# Side-chain edits to a minibinder against a Thomasclavelia helix-turn-helix protein

The binder covered a largely helical surface of its target, a helix-turn-helix domain-containing protein from Thomasclavelia. Leucines, isoleucines and tyrosines lined the middle of this surface, with charged residues along its edges and a partly acidic loop at one side.

Target sequence: MTINDRFKLIRKELGLSQETFGSRIGITNSAVSKIEKGENKVTESLIKLLRSEYKVDPFWLETGIGDDKFTAIPETIIDSLVDEYKLDDYDRFIIEAYVEAPPEQQKAIKDFLLTLAEKAKKKSGG

Starting binder, 86 residues: MREAFRDMTDDELVRYFADLLVDMLGGRAGKRGGREAIRYLRQLAEEVTDPEEAAELRLLYLLAIVLDRADRGDEDLARLLRRRRR

Backbone model:
């Protein structure tokens, strides 16, 4: 798998069109298409933009080593959930807070919700 | 489906959707049930009058949304959304 193939994988994972993907990193949909076909290089400038705009791990992008394409949740993933489920600003804030929270805080929230589920099970008979 | 839920008590509904959430936290790929449960939990949160119950249902469906998205992504994105060990 080439760096150009990994470039395409990023766009597909984010669920973005070539036009939307290119707009955040300052290139046209035609330029995105040429890169994905292997006709143009993934430049160092573009790697920096993929890192900043889409949270792409440049080591993975350049080498293909490892399984982790992203270093953090890209903002466009949260944008897509807001659009898909018609979430309000309060909902978005809660999702962002959860996703960005340290693992121990996420665990505490999950444990709280699971405790509620277990209480409901006991009340239902069991 | 709507008819099946009309006869359930609030406790039975919470248990049903809590079981669904437990299954999703365990990494099962029950996407069809998860999407329907998200919509139902959201509707129920709007209908419940007790503000504590409404807030709990809101947290449930928002977490279910995040976990459902994790199930659609590649494994590395799923790890980030679920905060699993690498």
């Amino acid at each position: 798998m080439t760096i150009n193939d990994r470039f395409k994988l990023i766009r597909k994972e984010l669920g973005l069109s070539q036009e939307t993907f290119g707009s955040r990193i300052g290139i046209t949909n035609s330029a995105v298409s040429k890169i994905e076909k292997g006709e143009n290089k993934v430049t160092e400038s573009l790697i920096k933009l993929l890192r900043s705009e889409y949270k792409v791990d440049p080591f993975w992008l350049e080498t293909g080593i490892g399984d982790d394409k992203f270093t953090a949740i890209p903002e466009t993933i949260i944008d897509s959930l807001v659009d898909e489920y018609k979430l309000d600003d309060y909902d978005r804030f809660i999702i962002e807070a959860y996703v960005e929270a340290p693992p121990e805080q996420q665990k505490a929230i999950k444990d709280f919700l699971l405790t509620l589920a277990e209480k409901a099970k006991k009340k239902s008979g069991g | 489906m709507r008819e099946a839920f009309r006869d359930m008590t609030d406790d039975e509904l919470v248990r049903y959707f809590a079981d669904l959430l437990v299954d999703m936290l365990g990494g099962r790929a029950g996407k069809r049930g998860g999407r329907e449960a998200i919509r139902y939990l959201r509707q129920l949160a709007e209908e419940v009058t007790d503000p504590e119950e409404a807030a709990e249902l809101r947290l449930l469906y928002l977490l279910a949304i995040v976990l459902d998205r994790a199930d659609r992504g590649d494994e590395d994105l799923a790890r980030l959304l679920r905060r699993r060990r690498r």

Binder helix 4 crossed the middle of the site, helix 2 lay against the target's C-terminal helix, helix 3 touched the edge at target Y85, and helix 5 met the loop around target F70. All structures and outcomes described here were computed with a structural model and, though plausible, have not been verified by measurement. Each design was made from the best one so far, called the template.

## Helix 5, the tail and their neighbours

As a result of R79A, much of the predicted affinity for the target was lost. R79, on binder helix 5, had formed a salt bridge with target D68, and with alanine there the binder could no longer be placed reliably. The charge pair may have helped anchor the helix to the acidic loop, though the uncertain structure left this open.

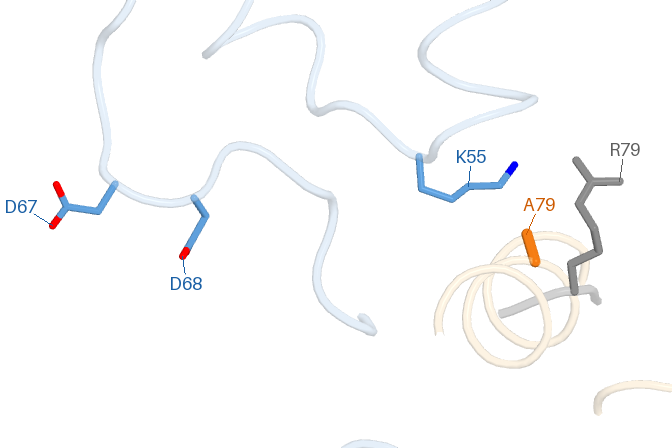
R79A near target K55, D67 and D68, with the old side chain in gray, the new one in orange and target residues in blue. Throughout, dashed lines are the polar contacts of just the one model drawn; the text counts only contacts that most of the models share.

The combination of L21N, R83K and R86H was likely a large setback. On binder helix 2, the polar N21 met target A117 where leucine had met L113. In the tail, K83 lacked arginine's hydrogen bond to the backbone of target A101, and H86 found no lasting partner. The binder shifted, and its D19 lost a salt bridge to target K121. No single edit could be blamed.

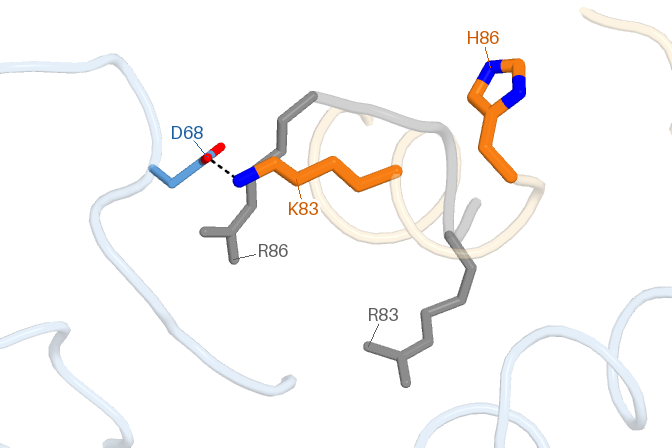
R83K and R86H with target D68, the old binder superimposed on the new pose.

Put simply, R86V was predicted to make the binder hold the target less tightly. The terminal arginine had only grazed target D68 and T71, and valine made no stable contact. Losing a positive charge near the acidic loop may have mattered, as may the contact lost between binder V14 and target A120.

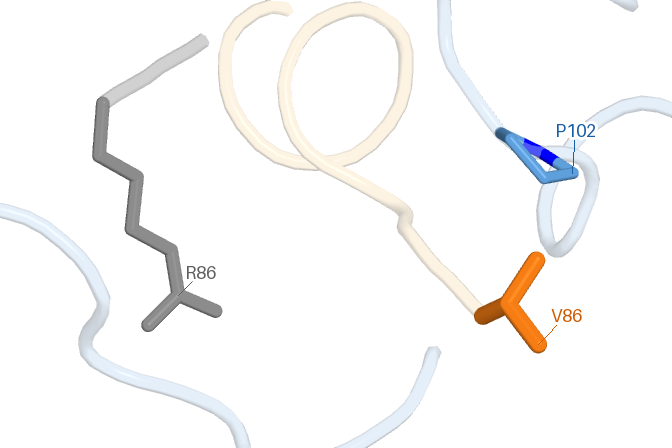
R86V with target P102, the old binder superimposed on the new pose.

What V66A, D74S and D76I produced in the model was far weaker binding. On binder helix 4, A66 no longer reached target I95 and V99, while S74, in the following loop, gave up contacts with target E13 and K69. I76, on helix 5, found target F70, P74 and I77, but the binder shifted and helix 2 lost contacts. A gap in the nonpolar centre was one plausible cause.

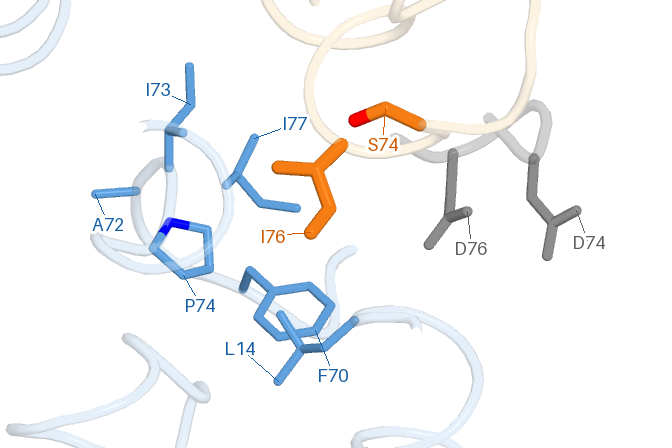
D76I and D74S with target L14, F70, A72, I73, P74 and I77, the old binder superimposed on the new pose.

For L60A, L63V and D76I, the binding prediction was a gain, and this design replaced the starting one as template. On helix 4, A60 kept only a glancing contact with target L113, whereas V63 still met target Y98 and L113. Binder D76 had paired with target K69 but sat close to the like charge of target D68; isoleucine instead nestled among target E13, L14, F70, P74 and I77. This mostly nonpolar patch plausibly suited isoleucine better, although D76I was never tested alone and had not rescued the preceding design.

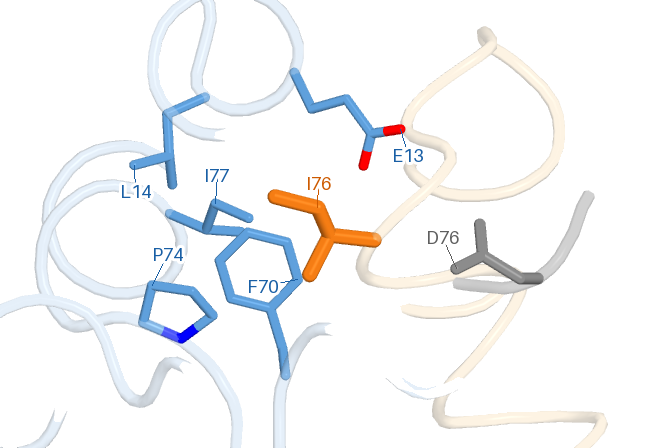
D76I with target E13, L14, F70, P74 and I77, the old binder superimposed on the new pose.

## The acidic rim

With R72F and R79D, predicted binding was far looser than the template's. Binder R72, on helix 4, had formed a salt bridge with target E84, and binder R79 had engaged target D67 and D68. Neither replacement held a contact. Both arginines had faced acidic residues, which phenylalanine cannot pair with and aspartate would tend to repel, a reading consistent with R79A.

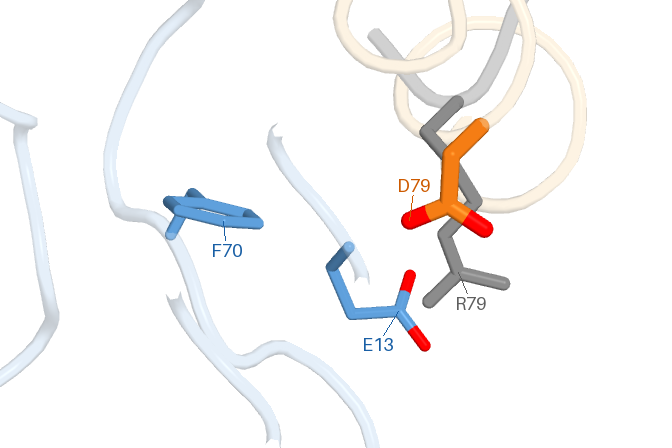
R79D with target E13 and F70, the old binder superimposed on the new pose.

As a result of R69I, D74S and I76V, computed affinity fell steeply. On helix 4, I69 still touched target L81 but could not make arginine's hydrogen bond to target S80. The smaller V76 lost target L14 and I77, while S74, like the aspartate, only brushed target I77. The lost polar bond and the underfilled patch may both have contributed.

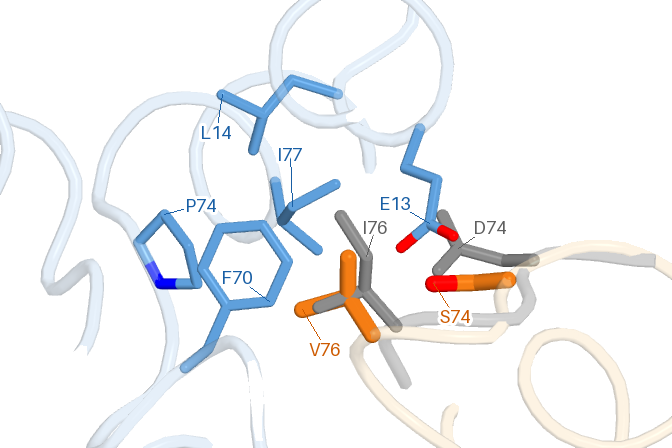
I76V and D74S with target E13, L14, F70, P74 and I77.

## The nonpolar centre and its margins

Together, G33E, L67H and L80F were likely an improvement, and all three were carried forward. On helix 4, where L67 had lacked a stable contact, histidine hydrogen-bonded to target Y98 and lay against it and target K110. On helix 5, F80 kept leucine's contacts with target A72, I73 and V99, adding target F70 and a backbone hydrogen bond to target Q106. E33, on helix 3, did not engage the target. The two rings offered the readiest explanation, but their shares could not be separated.

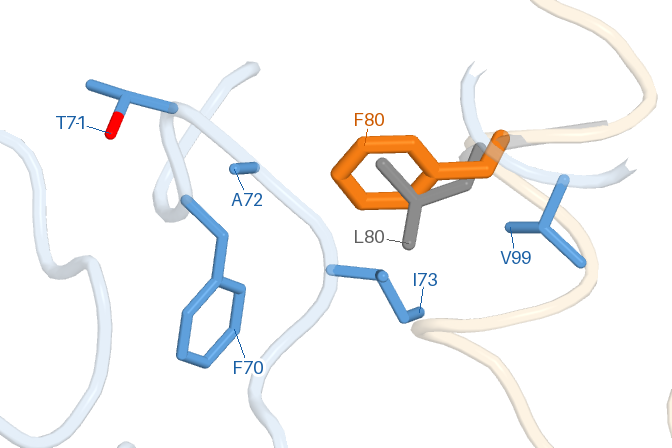
L80F with target F70, T71, A72, I73 and V99.

In short, L59K, L62I and L81A were expected to loosen the binder's hold greatly. On helix 4, L59 had rested against target I109, F112 and L113, all of which lysine abandoned, and I62 kept its neighbours except target L87. On helix 5, A81 lost target Y98. Bringing a charge to a nonpolar surface was probably costly, though the other edits also removed packing.

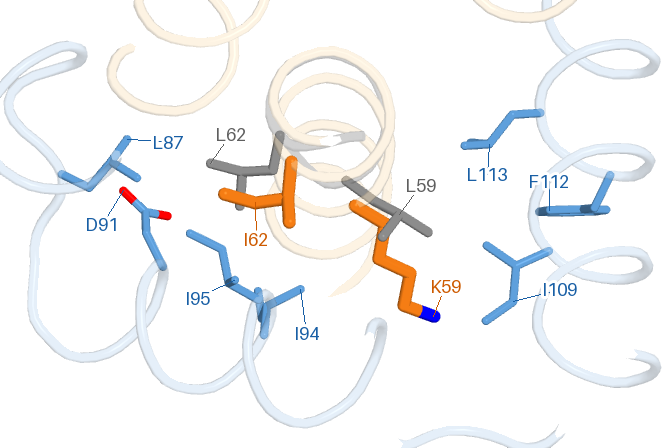
L62I and L59K with target L87, D91, I94, I95, I109, F112 and L113.

What L59I alone produced was essentially unaltered binding in the model, and the template was retained. Isoleucine lost target I109 and F112 and only skimmed L113. Leucine's exact fit therefore seemed dispensable, suggesting that the preceding loss came from lysine's charge or its companion edits.

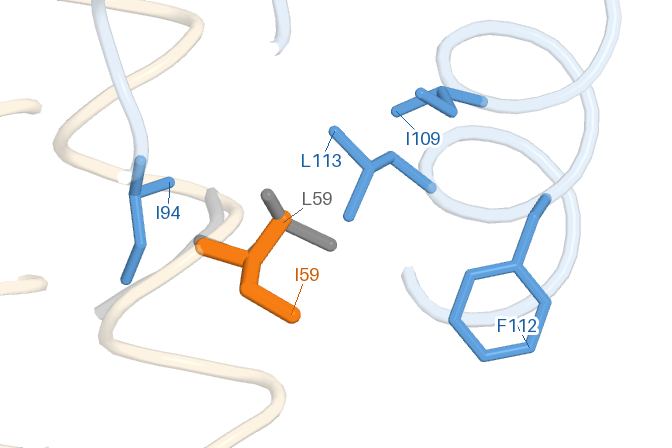
L59I with target I94, I109, F112 and L113.

The binding prediction for D10S, L21I and R35G was no real change, and they were not kept. On helix 2, position 10 had no stable contact in either form, and I21 settled on target A117 where leucine had grazed L113. On helix 3, glycine removed a faint contact with target Y85. These peripheral changes appeared to be tolerated, even though binder R58 lost its salt bridge to target D88.

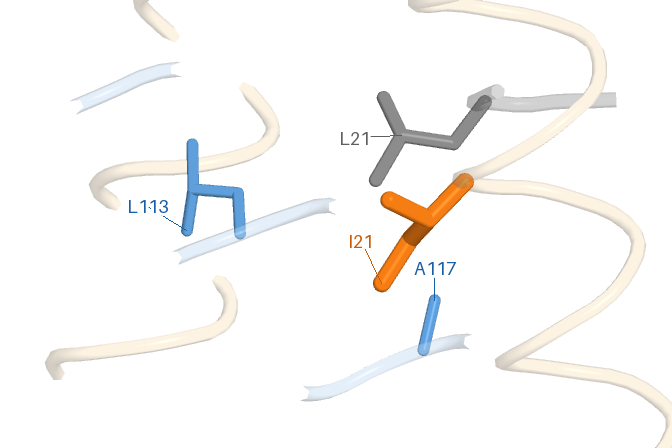
L21I with target L113 and A117.

With L77F and L81R, both on helix 5, modelled binding was looser than the template's. F77 exchanged target V99 for target I73, I77 and L81, while binder R81 left target Y98 and scarcely reached Q106. The new aromatic contacts apparently did not make up for those the two leucines had provided.

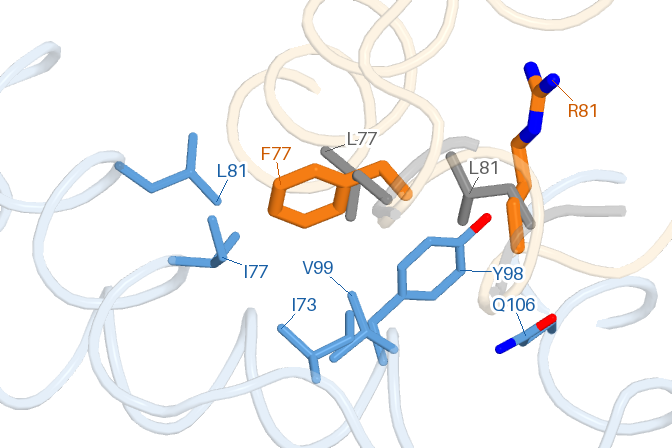
L77F and L81R with target I73, I77, L81, Y98, V99 and Q106.

## The polar edges and outlying positions

After R32G, Y61A and D71E, predicted affinity was neither appreciably gained nor lost, and the template stood. On helix 4, Y61 had only brushed target D91, and alanine made no stable contact. Binder positions 32 and 71, on helices 3 and 4, had no lasting partner before or after, which probably explained the tolerance.

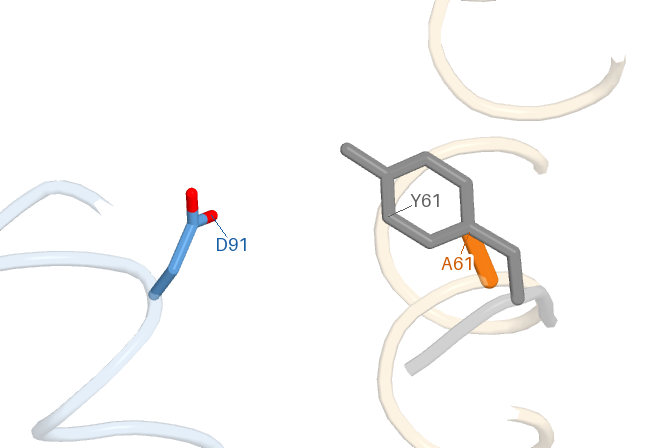
Y61A with target D91.

G30T was likely an improvement and entered the template. Neither residue at this binder loop position engaged the target steadily, and binder R69 even lost some contact with target S80, so the contacts did not explain the gain. Threonine restricts the backbone more than glycine and may have steadied the loop.

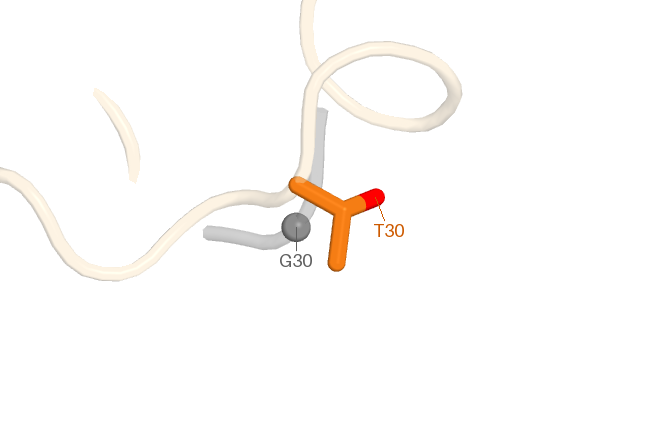
G30T, with no target residue close enough to be drawn.

Put simply, R69L was predicted to make the binder stick less tightly. Leucine preserved the contact with target L81 but lost the hydrogen bond to target S80 and the salt bridge to target E84. This isolated edit implied that arginine's charged tip mattered beyond its nonpolar stem, and that R69I had contributed to the earlier loss.

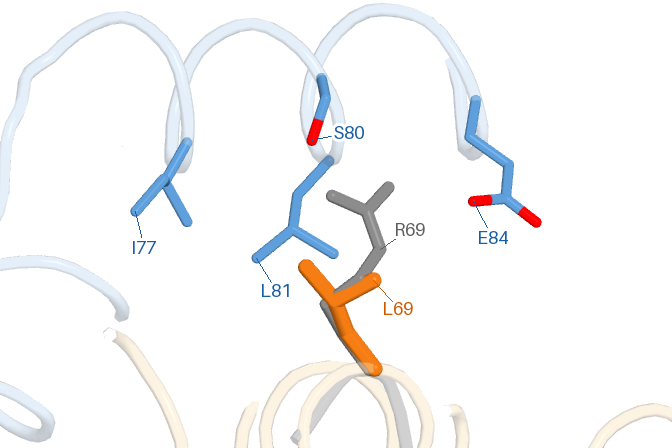
R69L with target I77, S80, L81 and E84.

What L25Q, R42A and L77N produced was much weaker computed binding. On helix 2, Q25 touched target K110 in place of L114. On helix 3, A42 lost arginine's hydrogen bonds to the backbone of target Y85 and K86, and on helix 5, N77 left target V99. Both the missing bonds and the polar amides at nonpolar sites were plausible causes.

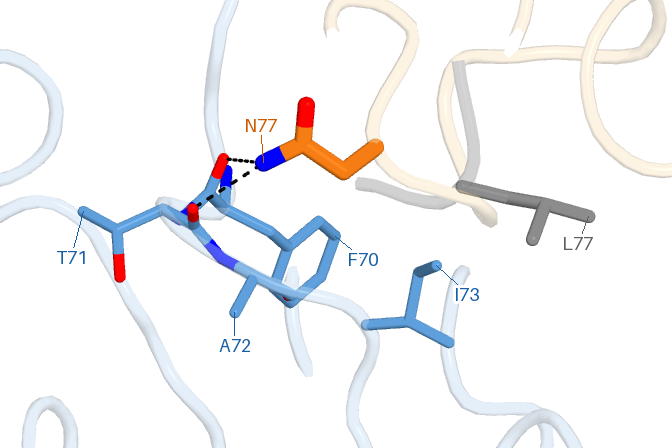
L77N with target F70, T71, A72 and I73, the old binder superimposed on the new pose.

For L20V and R85A, the binding prediction was a gain, and both edits were kept. Position 20, on binder helix 2, had no stable target contact in either form. In the tail, R85 had leaned on target E104, whereas alanine had no partner. The contacts did not account for this result.

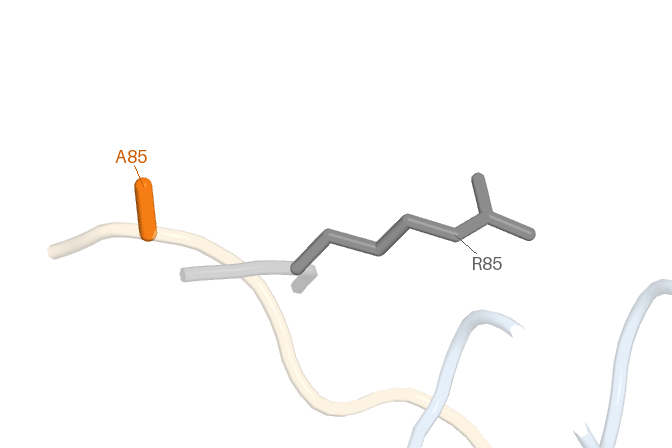
R85A, the old binder superimposed on the new pose, with no target residue close enough to be drawn.

## The interface as a whole

That last design was the best overall, carrying L20V, G30T, G33E, L60A, L63V, L67H, D76I, L80F and R85A. It was predicted to bind far better than the starting design, and its interface was modelled with confidence.

Final binder: MREAFRDMTDDELVRYFADVLVDMLGGRATKREGREAIRYLRQLAEEVTDPEEAAELRLAYLVAIVHDRADRGDEILARFLRRRAR

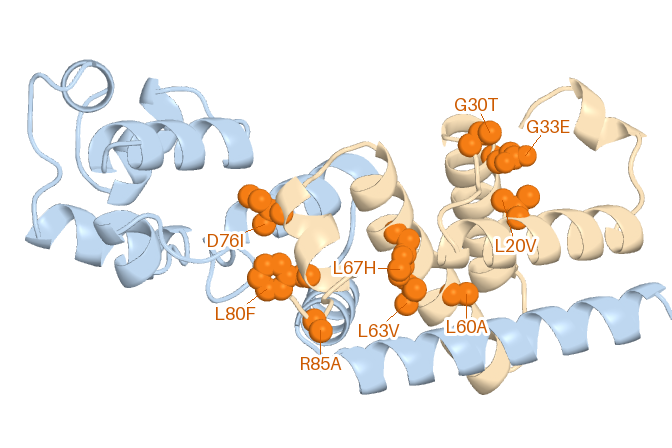
The final complex, with the target in pale blue, the binder in pale orange and side chains that differ from the start as orange spheres.

The predictions favored a nonpolar centre, with binder L59, L62, V63 and V66 covering target I94, I95, Y98, V99 and L113, and binder V22 and L25 meeting target L114. On helix 5, they favored I76 and F80 around target F70, and leucines at binder positions 77 and 81 against target V99 and Y98. Binder H67 supplied a hydrogen bond to that tyrosine. Most of these preferences were inferred from combined edits.

At the rim, the predictions favored arginine, most clearly at binder positions 69 and 79, facing target E84 and D68, and less certainly at binder positions 42 and 72. Single edits also supported binder T30 and R86, despite their scant contact with the target. The changes to avoid, by these predictions, were removing the rim arginines, placing charged or polar residues at binder positions 21, 25, 59, 77 and 81, and shrinking the side chains at binder positions 66, 76 and 81.